Researcher: The target is the small ribosomal subunit protein uS10 from Leishmaniinae. The site lies along its strands and neighboring loops, and the design is a 72-residue minibinder.

Target sequence: MDYPKKNQAAPAEGQTVRLTITSRNAKAVESVTSQLLTRARDEKVTIHGPVRLPTRTLKITTRKTPCGNGTNTWDTFELKIYKRIIDLHAPTEQVKKITSFTMESGVDVSITILDR

Starting binder: PSLAELEGDRYIGIIVMAAAVARIRGLQRRLREVEGDSRAREETLEDITDYKELFEAARERYLRTLRALAQD

Computed backbone of the complex, before any changes:
Amino acid sequence: MDYPKKNQAAPAEGQTVRLTITSRNAKAVESVTSQLLTRARDEKVTIHGPVRLPTRTLKITTRKTPCGNGTNTWDTFELKIYKRIIDLHAPTEQVKKITSFTMESGVDVSITILDR
Amino acid sequence: PSLAELEGDRYIGIIVMAAAVARIRGLQRRLREVEGDSRAREETLEDITDYKELFEAARERYLRTLRALAQD
């Protein structure tokens, strides 16, 4: 649906905005997610979520032994990245107000505007 | 942890950081290849961000290993 239909114009109160909360620290993700939900409820916007996305596991496999005179204690370096999404139905300016706080270090919040 | 384990961890940290940089560079090149596809571009940007996090995690572990080695 790339353009609105005249008889079914998008709601005047806003558009769907997706917040993606990403971090290496699961507790930090939960904390920031809770703060965003609280602020969104205070702004009285419609909220969908939070949805827990599958935890992304990044692996780098090393097959070489170190130098030949040390013990190789690791063949794979593994990192888990926790992701949550929250969908808000609000104008982009209101979403900026909701996200205008000092977030815990190590947490990334990405804002994506959905047409629907 | 033994000294041999710490030296192994140091070596692995260097390799992991180098591999993360290589993957990020490949993803940055791909980002230009998918410039007309907003979904592919968004996924590629997310991958770049994820591998930057992996680089930082590997760097943090590497620095801790160096500090442990310096304390004997």

Modeller: All the structures here are computed, and every statement about binding is a prediction drawn from a modelled interface, not a measurement. The starting binder meets the target with two helices. Helix 1 lies against the target's Ile60, Thr62 and Phe77 and the loop carrying Thr65 and Pro66. Helix 2 covers a hydrophobic patch formed by the target's Leu58, Ile60, Phe77 and Leu79, and its acidic side chains pair with the target's Arg24, Arg56 and Lys83.

Researcher: What happens on changing the binder's alanine 20 to tyrosine, in helix 1?

Modeller: Predicted affinity falls. Ala20 only grazes the target's Ile60, and with tyrosine there the binder cannot be placed reliably. There may be too little room for a ring so near the target's strand. The starting design remains the baseline.

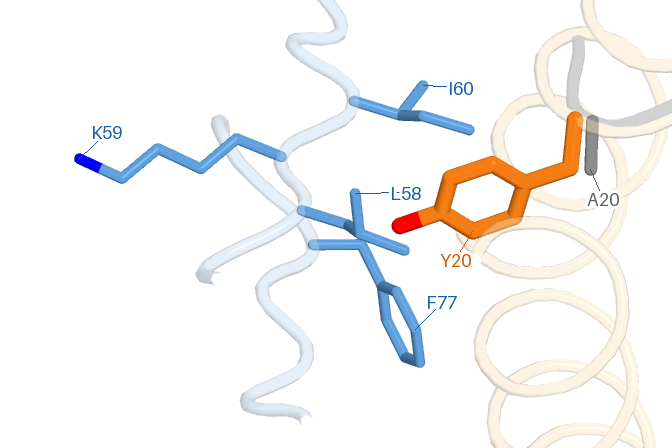
Alanine 20 to tyrosine, overlaid on the earlier pose, with the old side chain in gray, the new one in orange and the target's Leu58, Lys59, Ile60 and Phe77 in blue. Only one of the repeated predictions is pictured each time, with dashes for its possible hydrogen bonds; the text counts only contacts that most of the models share.

Researcher: What about glycine 8 to serine in helix 1, together with tyrosine 51 to glutamine in helix 2?

Modeller: The pair is computed to be unfavorable. Gly8 has no consistent partner, while Tyr51 rests on the target's Leu58. The variant has no dependable pose. Polar glutamine may cover leucine less well than a ring does, but this step cannot separate the two changes.

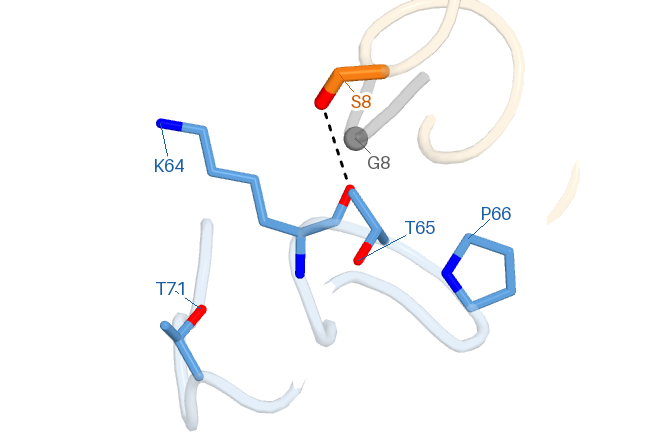
Glycine 8 to serine, shown with the target's Lys64, Thr65, Pro66 and Thr71.

Researcher: And glutamate 60 to glutamine, in helix 2?

Modeller: Predicted affinity falls. Glu60 forms a salt bridge with the target's Arg24. Glutamine is about the same size but neutral, so the missing charge is the likely cause, although the new complex is too uncertain to confirm it.

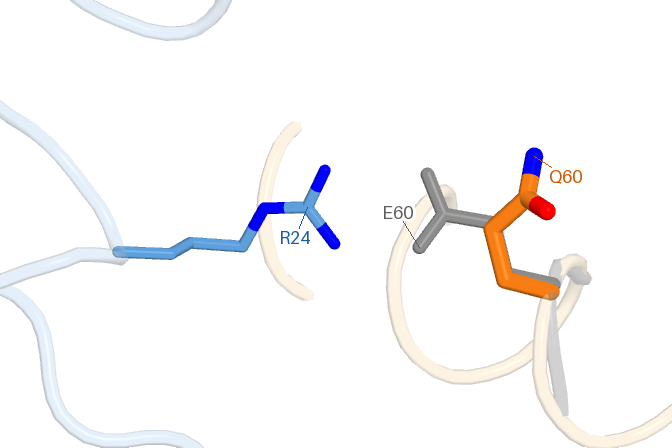
Glutamate 60 to glutamine, overlaid on the earlier pose beside the target's Arg24.

Researcher: How does aspartate 50 to glutamine fare, in the same helix?

Modeller: It is computed to be unfavorable. Asp50 lies against the target's Ile81 and forms salt bridges with its Arg56 and Lys83. No clear binding arrangement emerges with glutamine, which plausibly fails to balance those positive charges.

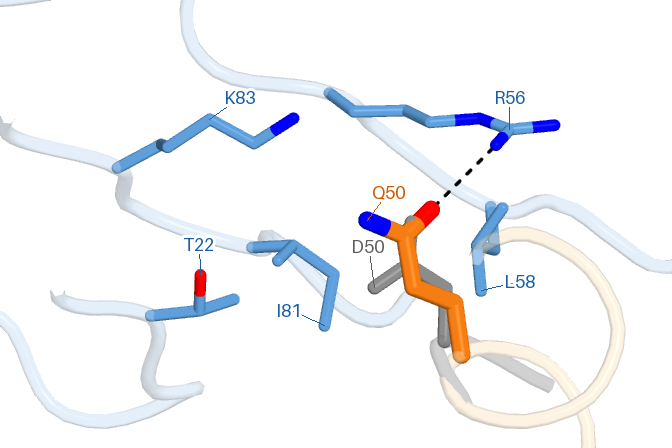
Aspartate 50 to glutamine, with the target's Arg56, Ile81 and Lys83.

Researcher: Next is glutamate 46 to tryptophan, also in helix 2.

Modeller: Predicted affinity rises, and this becomes the baseline. Glu46 hardly reaches the target's Arg56, whereas Trp46 settles against the target's Leu53, Lys83 and Ile85. The broad ring probably buries nonpolar surface that glutamate leaves open, including the hydrocarbon stem of the lysine.

Other contacts shift too. The binder's Ile12 meets the target's Thr62 and Thr76, while the binder's Ile15 leaves Thr62 and its Ala19 and Leu54 leave the target's Ile60. The binder's Asp9 also approaches the like-charged Asp75 of the target.

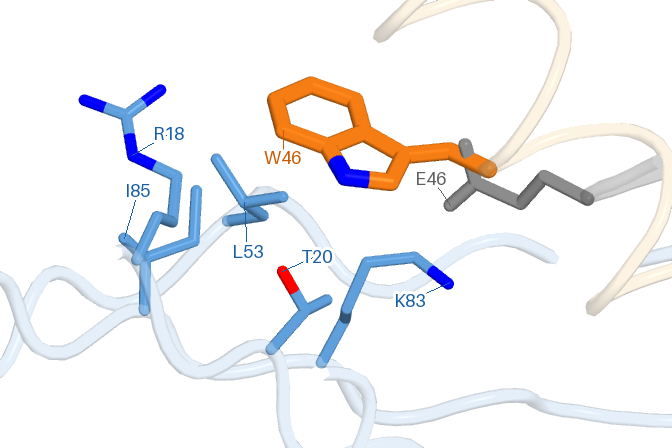
Glutamate 46 to tryptophan, with the target's Thr20, Leu53, Lys83 and Ile85.

Researcher: With Trp46 in place, what follows from glutamate 53 to aspartate plus leucine 54 to proline?

Modeller: Predicted affinity falls sharply. In helix 2, Glu53 pairs with the target's Arg24, and Leu54 sits among the target's Leu58, Phe77 and Leu79. The variant cannot be positioned with confidence. Proline tends to break a helix and would give up much of that packing, while aspartate shortens the acid's reach, so either could contribute.

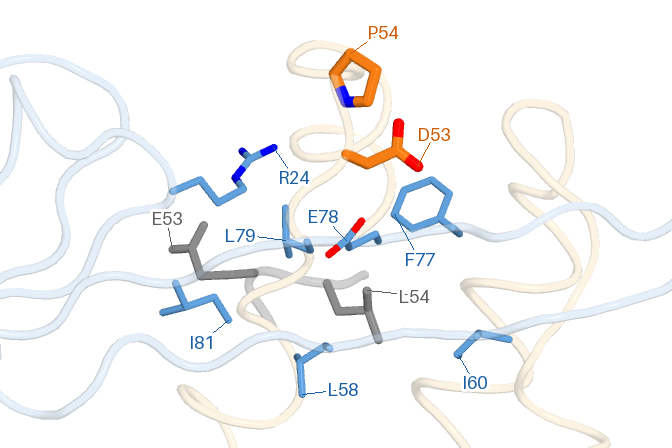
Glutamate 53 to aspartate and leucine 54 to proline, overlaid on the earlier pose with the target's Arg24, Leu58, Phe77 and Leu79.

Researcher: What about leucine 54 to phenylalanine with alanine 57 to tyrosine?

Modeller: Together they are computed to be strongly unfavorable. Ala57, a helical turn beyond Leu54, tucks against the target's Arg24, Phe77 and Leu79, so the two share a patch. Adding rings at both may hold the helix away from it, though there is no trustworthy pose to show this or to single out either change.

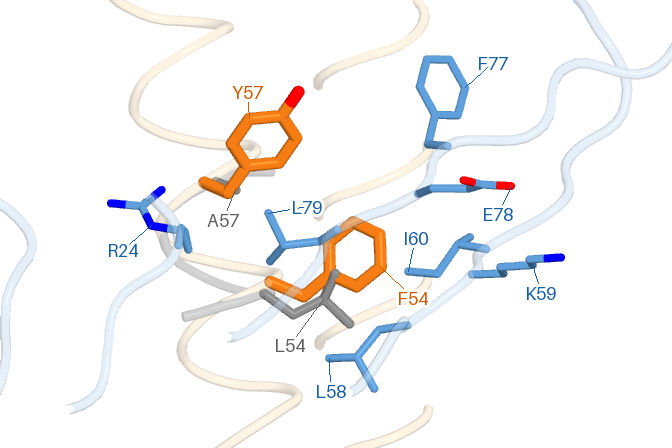
Leucine 54 to phenylalanine and alanine 57 to tyrosine, with the target's Arg24, Leu58, Phe77 and Leu79.

Researcher: And valine 16 to tryptophan in helix 1, with alanine 57 to glutamine in helix 2?

Modeller: Predicted affinity falls a long way, and the binder's placement becomes uncertain. Val16 contacts the target's Ile60 and Phe77, and Ala57 meets that same Phe77 from the other helix. Both replacements are larger, which suggests crowding, but their effects cannot be told apart.

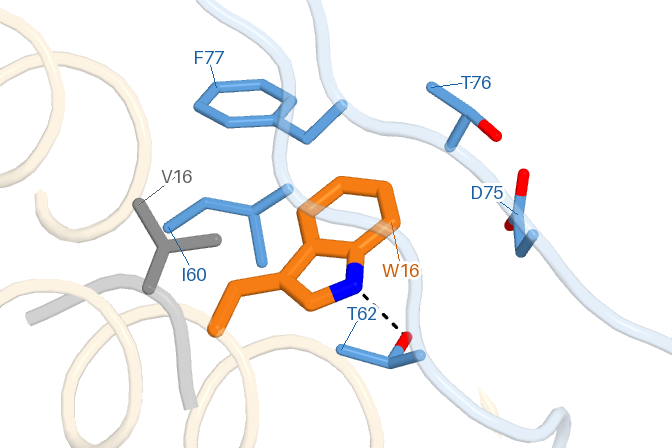
Valine 16 to tryptophan, with the target's Ile60, Thr62 and Phe77.

Researcher: What does isoleucine 15 to asparagine do, in helix 1?

Modeller: That change is computed to be unfavorable. In this baseline Ile15 only brushes the target's Ile60 and Thr62, and Asn15 makes fuller contact with Thr62. The binder's Ala19 and Leu54 regain Ile60, but its Ile12 loses the target's Thr62 and Thr76. These mixed shifts do not clearly explain the result. Asparagine's weaker tendency to form a helix may play a part.

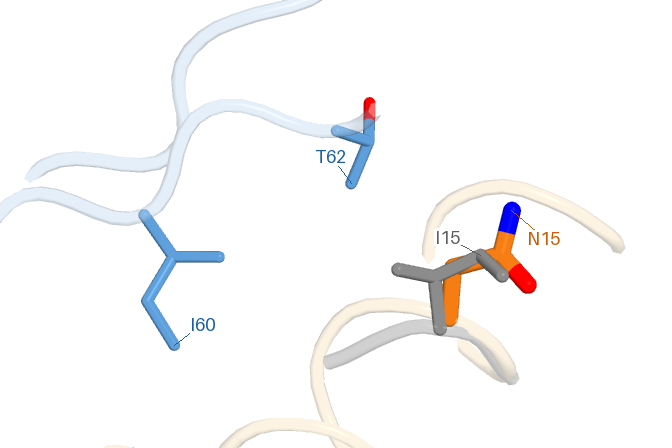
Isoleucine 15 to asparagine, with the target's Ile60 and Thr62.

Researcher: How about glutamate 53 to isoleucine, in helix 2?

Modeller: Predicted affinity rises, so Ile53 joins Trp46 in the baseline. This position gives up its salt bridge with the target's Arg24, yet isoleucine still lies against that arginine and also reaches the target's Thr22. Elsewhere, the binder's Thr49 gains contact with the target's Asp108, and the binder's Arg61 loses a salt bridge with the target's Asp75. Nonpolar packing appears to be worth more here than charge, perhaps because the binder's Glu60 is available to pair with Arg24.

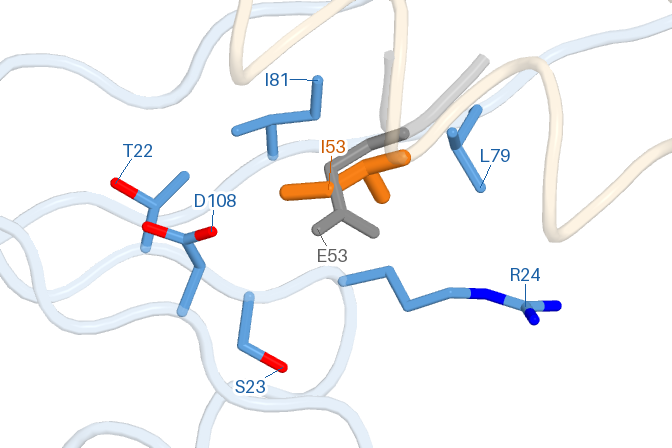
Glutamate 53 to isoleucine, with the target's Thr22, Arg24, Leu79 and Ile81.

Researcher: The next step combines aspartate 47 to glutamate and aspartate 50 to alanine.

Modeller: Predicted affinity falls steeply. Both helix 2 aspartates pair with the target's Arg56, and Asp50 also engages its Lys83 and Ile81. No reliable complex is modelled for the variant. Alanine removes a charge and glutamate moves another farther out, which together probably spoil the match to this basic patch.

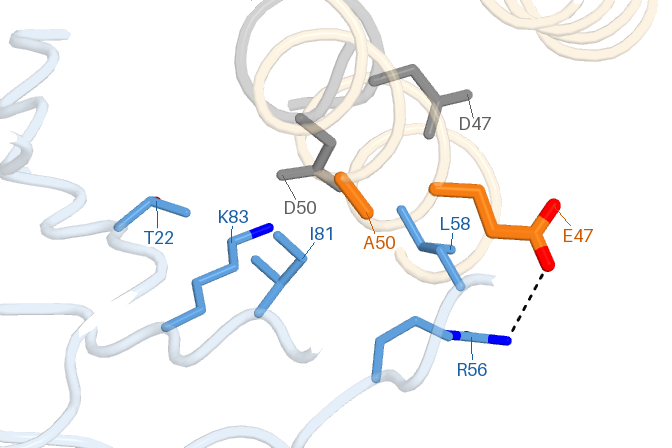
Aspartate 47 to glutamate and aspartate 50 to alanine, with the target's Arg56, Ile81 and Lys83.

Researcher: What of tryptophan 46 to valine with aspartate 50 to glutamine?

Modeller: This is computed to be highly unfavorable, with no settled pose. In the baseline, Trp46 spans the target's Thr20, Leu53, Lys83 and Ile85. Valine is presumably too short to cover that surface, and glutamine cannot keep Asp50's salt bridges with the target's Arg56 and Lys83. The share due to each is unknown.

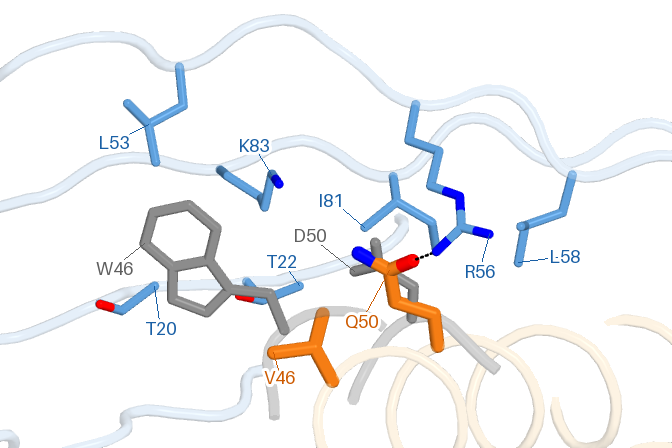
Tryptophan 46 to valine and aspartate 50 to glutamine, with the target's Thr20, Leu53, Arg56 and Lys83.

Researcher: And tyrosine 51 to isoleucine, on its own?

Modeller: Predicted affinity falls. Tyr51 leans from helix 2 onto the target's Leu58, which Ile51 scarcely reaches. The binder's Asp50 and Ile12 also lose the target's Ile81 and Thr76 respectively, although its Ile15 regains the target's Thr62. Being hydrophobic seems insufficient here without the reach of the ring.

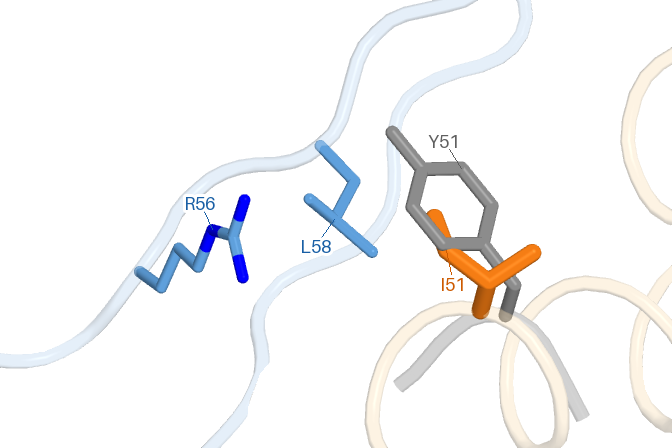
Tyrosine 51 to isoleucine, with the target's Arg56 and Leu58.

Researcher: What happens with isoleucine 12 to phenylalanine in helix 1, plus aspartate 72 to glutamine at the binder's C terminus?

Modeller: The pair is computed to be favorable, and both changes enter the baseline. Phe12 touches the same target residues as Ile12, namely Thr62, Asp75, Thr76 and Phe77, and may cover them more fully. Along helix 1, Asp9 gains a salt bridge with the target's Lys64, while Ile15 and Ala19 settle onto the target's Thr62 and Ile60 respectively. Position 72 has no lasting contact before or after. That makes phenylalanine the likelier cause, but no variant isolates it.

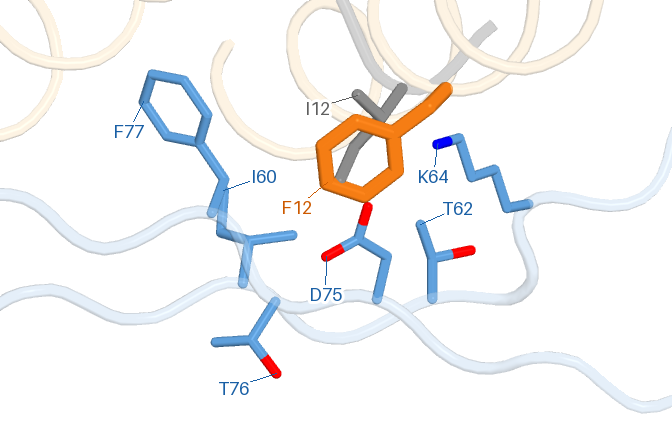
Isoleucine 12 to phenylalanine, with the target's Thr62, Asp75, Thr76 and Phe77.

Researcher: How does aspartate 50 to glutamine fare on this baseline?

Modeller: Predicted affinity falls sharply. Gln50 still meets the target's Ile81 and hydrogen-bonds to its Arg56, but the salt bridges with Arg56 and Lys83 are gone. So are those from the binder's Asp9 and Glu42 to the target's Lys64 and Arg18. A neutral hydrogen bond apparently cannot replace the charge, in keeping with every other variant at this position.

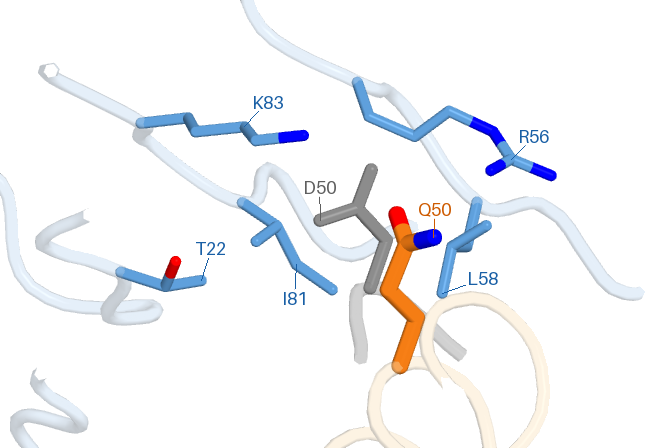
Aspartate 50 to glutamine, with the target's Thr22, Arg56, Ile81 and Lys83.

Researcher: What about alanine 57 to tyrosine by itself?

Modeller: It is computed to be very unfavorable. Tyr57 keeps alanine's partners on the target, Arg24, Phe77 and Leu79. However, the binder's Ala58 loses Phe77, its Phe12 loses the target's Thr76, and its Asp9 no longer pairs with the target's Lys64. The ring may act as a wedge, keeping its own contacts while disturbing both helices.

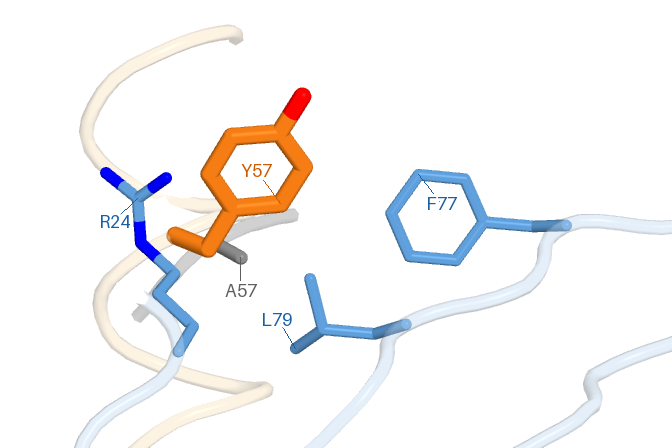
Alanine 57 to tyrosine, with the target's Arg24, Phe77 and Leu79.

Researcher: And alanine 57 to tryptophan?

Modeller: Predicted affinity again falls steeply. Trp57 retains the same partners and adds the target's Ile60. The binder's Phe12 moves off the target's Asp75 and Thr76 and picks up Ile60, and the salt bridge from the binder's Asp9 breaks. Bulk here seems to displace helix 1, so touching more of the target need not mean a better fit.

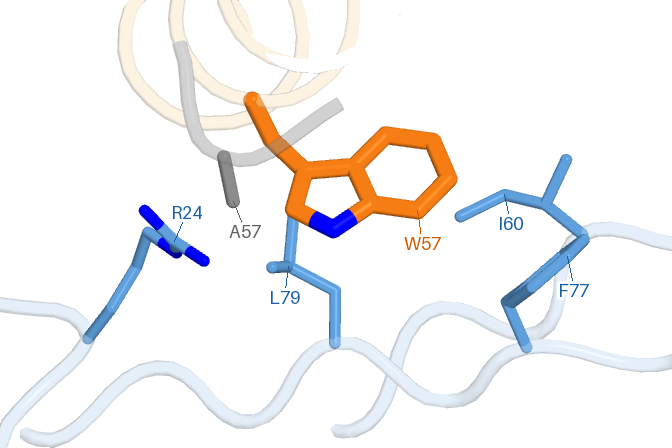
Alanine 57 to tryptophan, with the target's Arg24, Ile60, Phe77 and Leu79.

Researcher: Which design comes out best overall?

Modeller: The one carrying glutamate 46 to tryptophan, glutamate 53 to isoleucine, isoleucine 12 to phenylalanine and aspartate 72 to glutamine. Its predicted affinity is far above the starting design's, and its interface is modelled with confidence.

Final binder: PSLAELEGDRYFGIIVMAAAVARIRGLQRRLREVEGDSRAREETLWDITDYKILFEAARERYLRTLRALAQQ

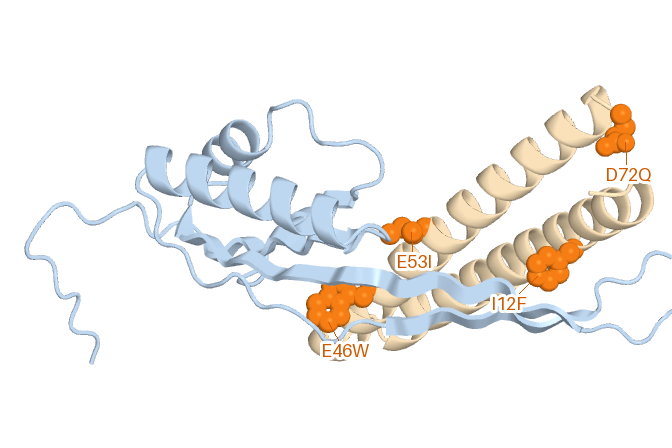
The whole final complex, with the target in pale blue, the binder in pale orange and the side chains that differ from the start as orange spheres.

Researcher: So what does this target want from a binder?

Modeller: The predictions favor a closely fitted hydrophobic center, with the binder's Val16, Leu54 and Ala57 over the patch around the target's Phe77. Around it they favor substantial nonpolar side chains: tryptophan at 46 for the target's Leu53 and Ile85, tyrosine at 51 for its Leu58, isoleucine at 53 for its Thr22 and Arg24, and probably phenylalanine at 12. They also favor acids facing the target's basic residues, above all Asp50 between Arg56 and Lys83, and Glu60 beside Arg24.

They argue against neutralizing those acids, trading Tyr51 or Ile15 for the smaller or more polar residues tried, or putting a ring at binder position 20 or especially 57. Proline at 54 and extra bulk at 16 or 54 also look best avoided, although that evidence comes only from paired changes.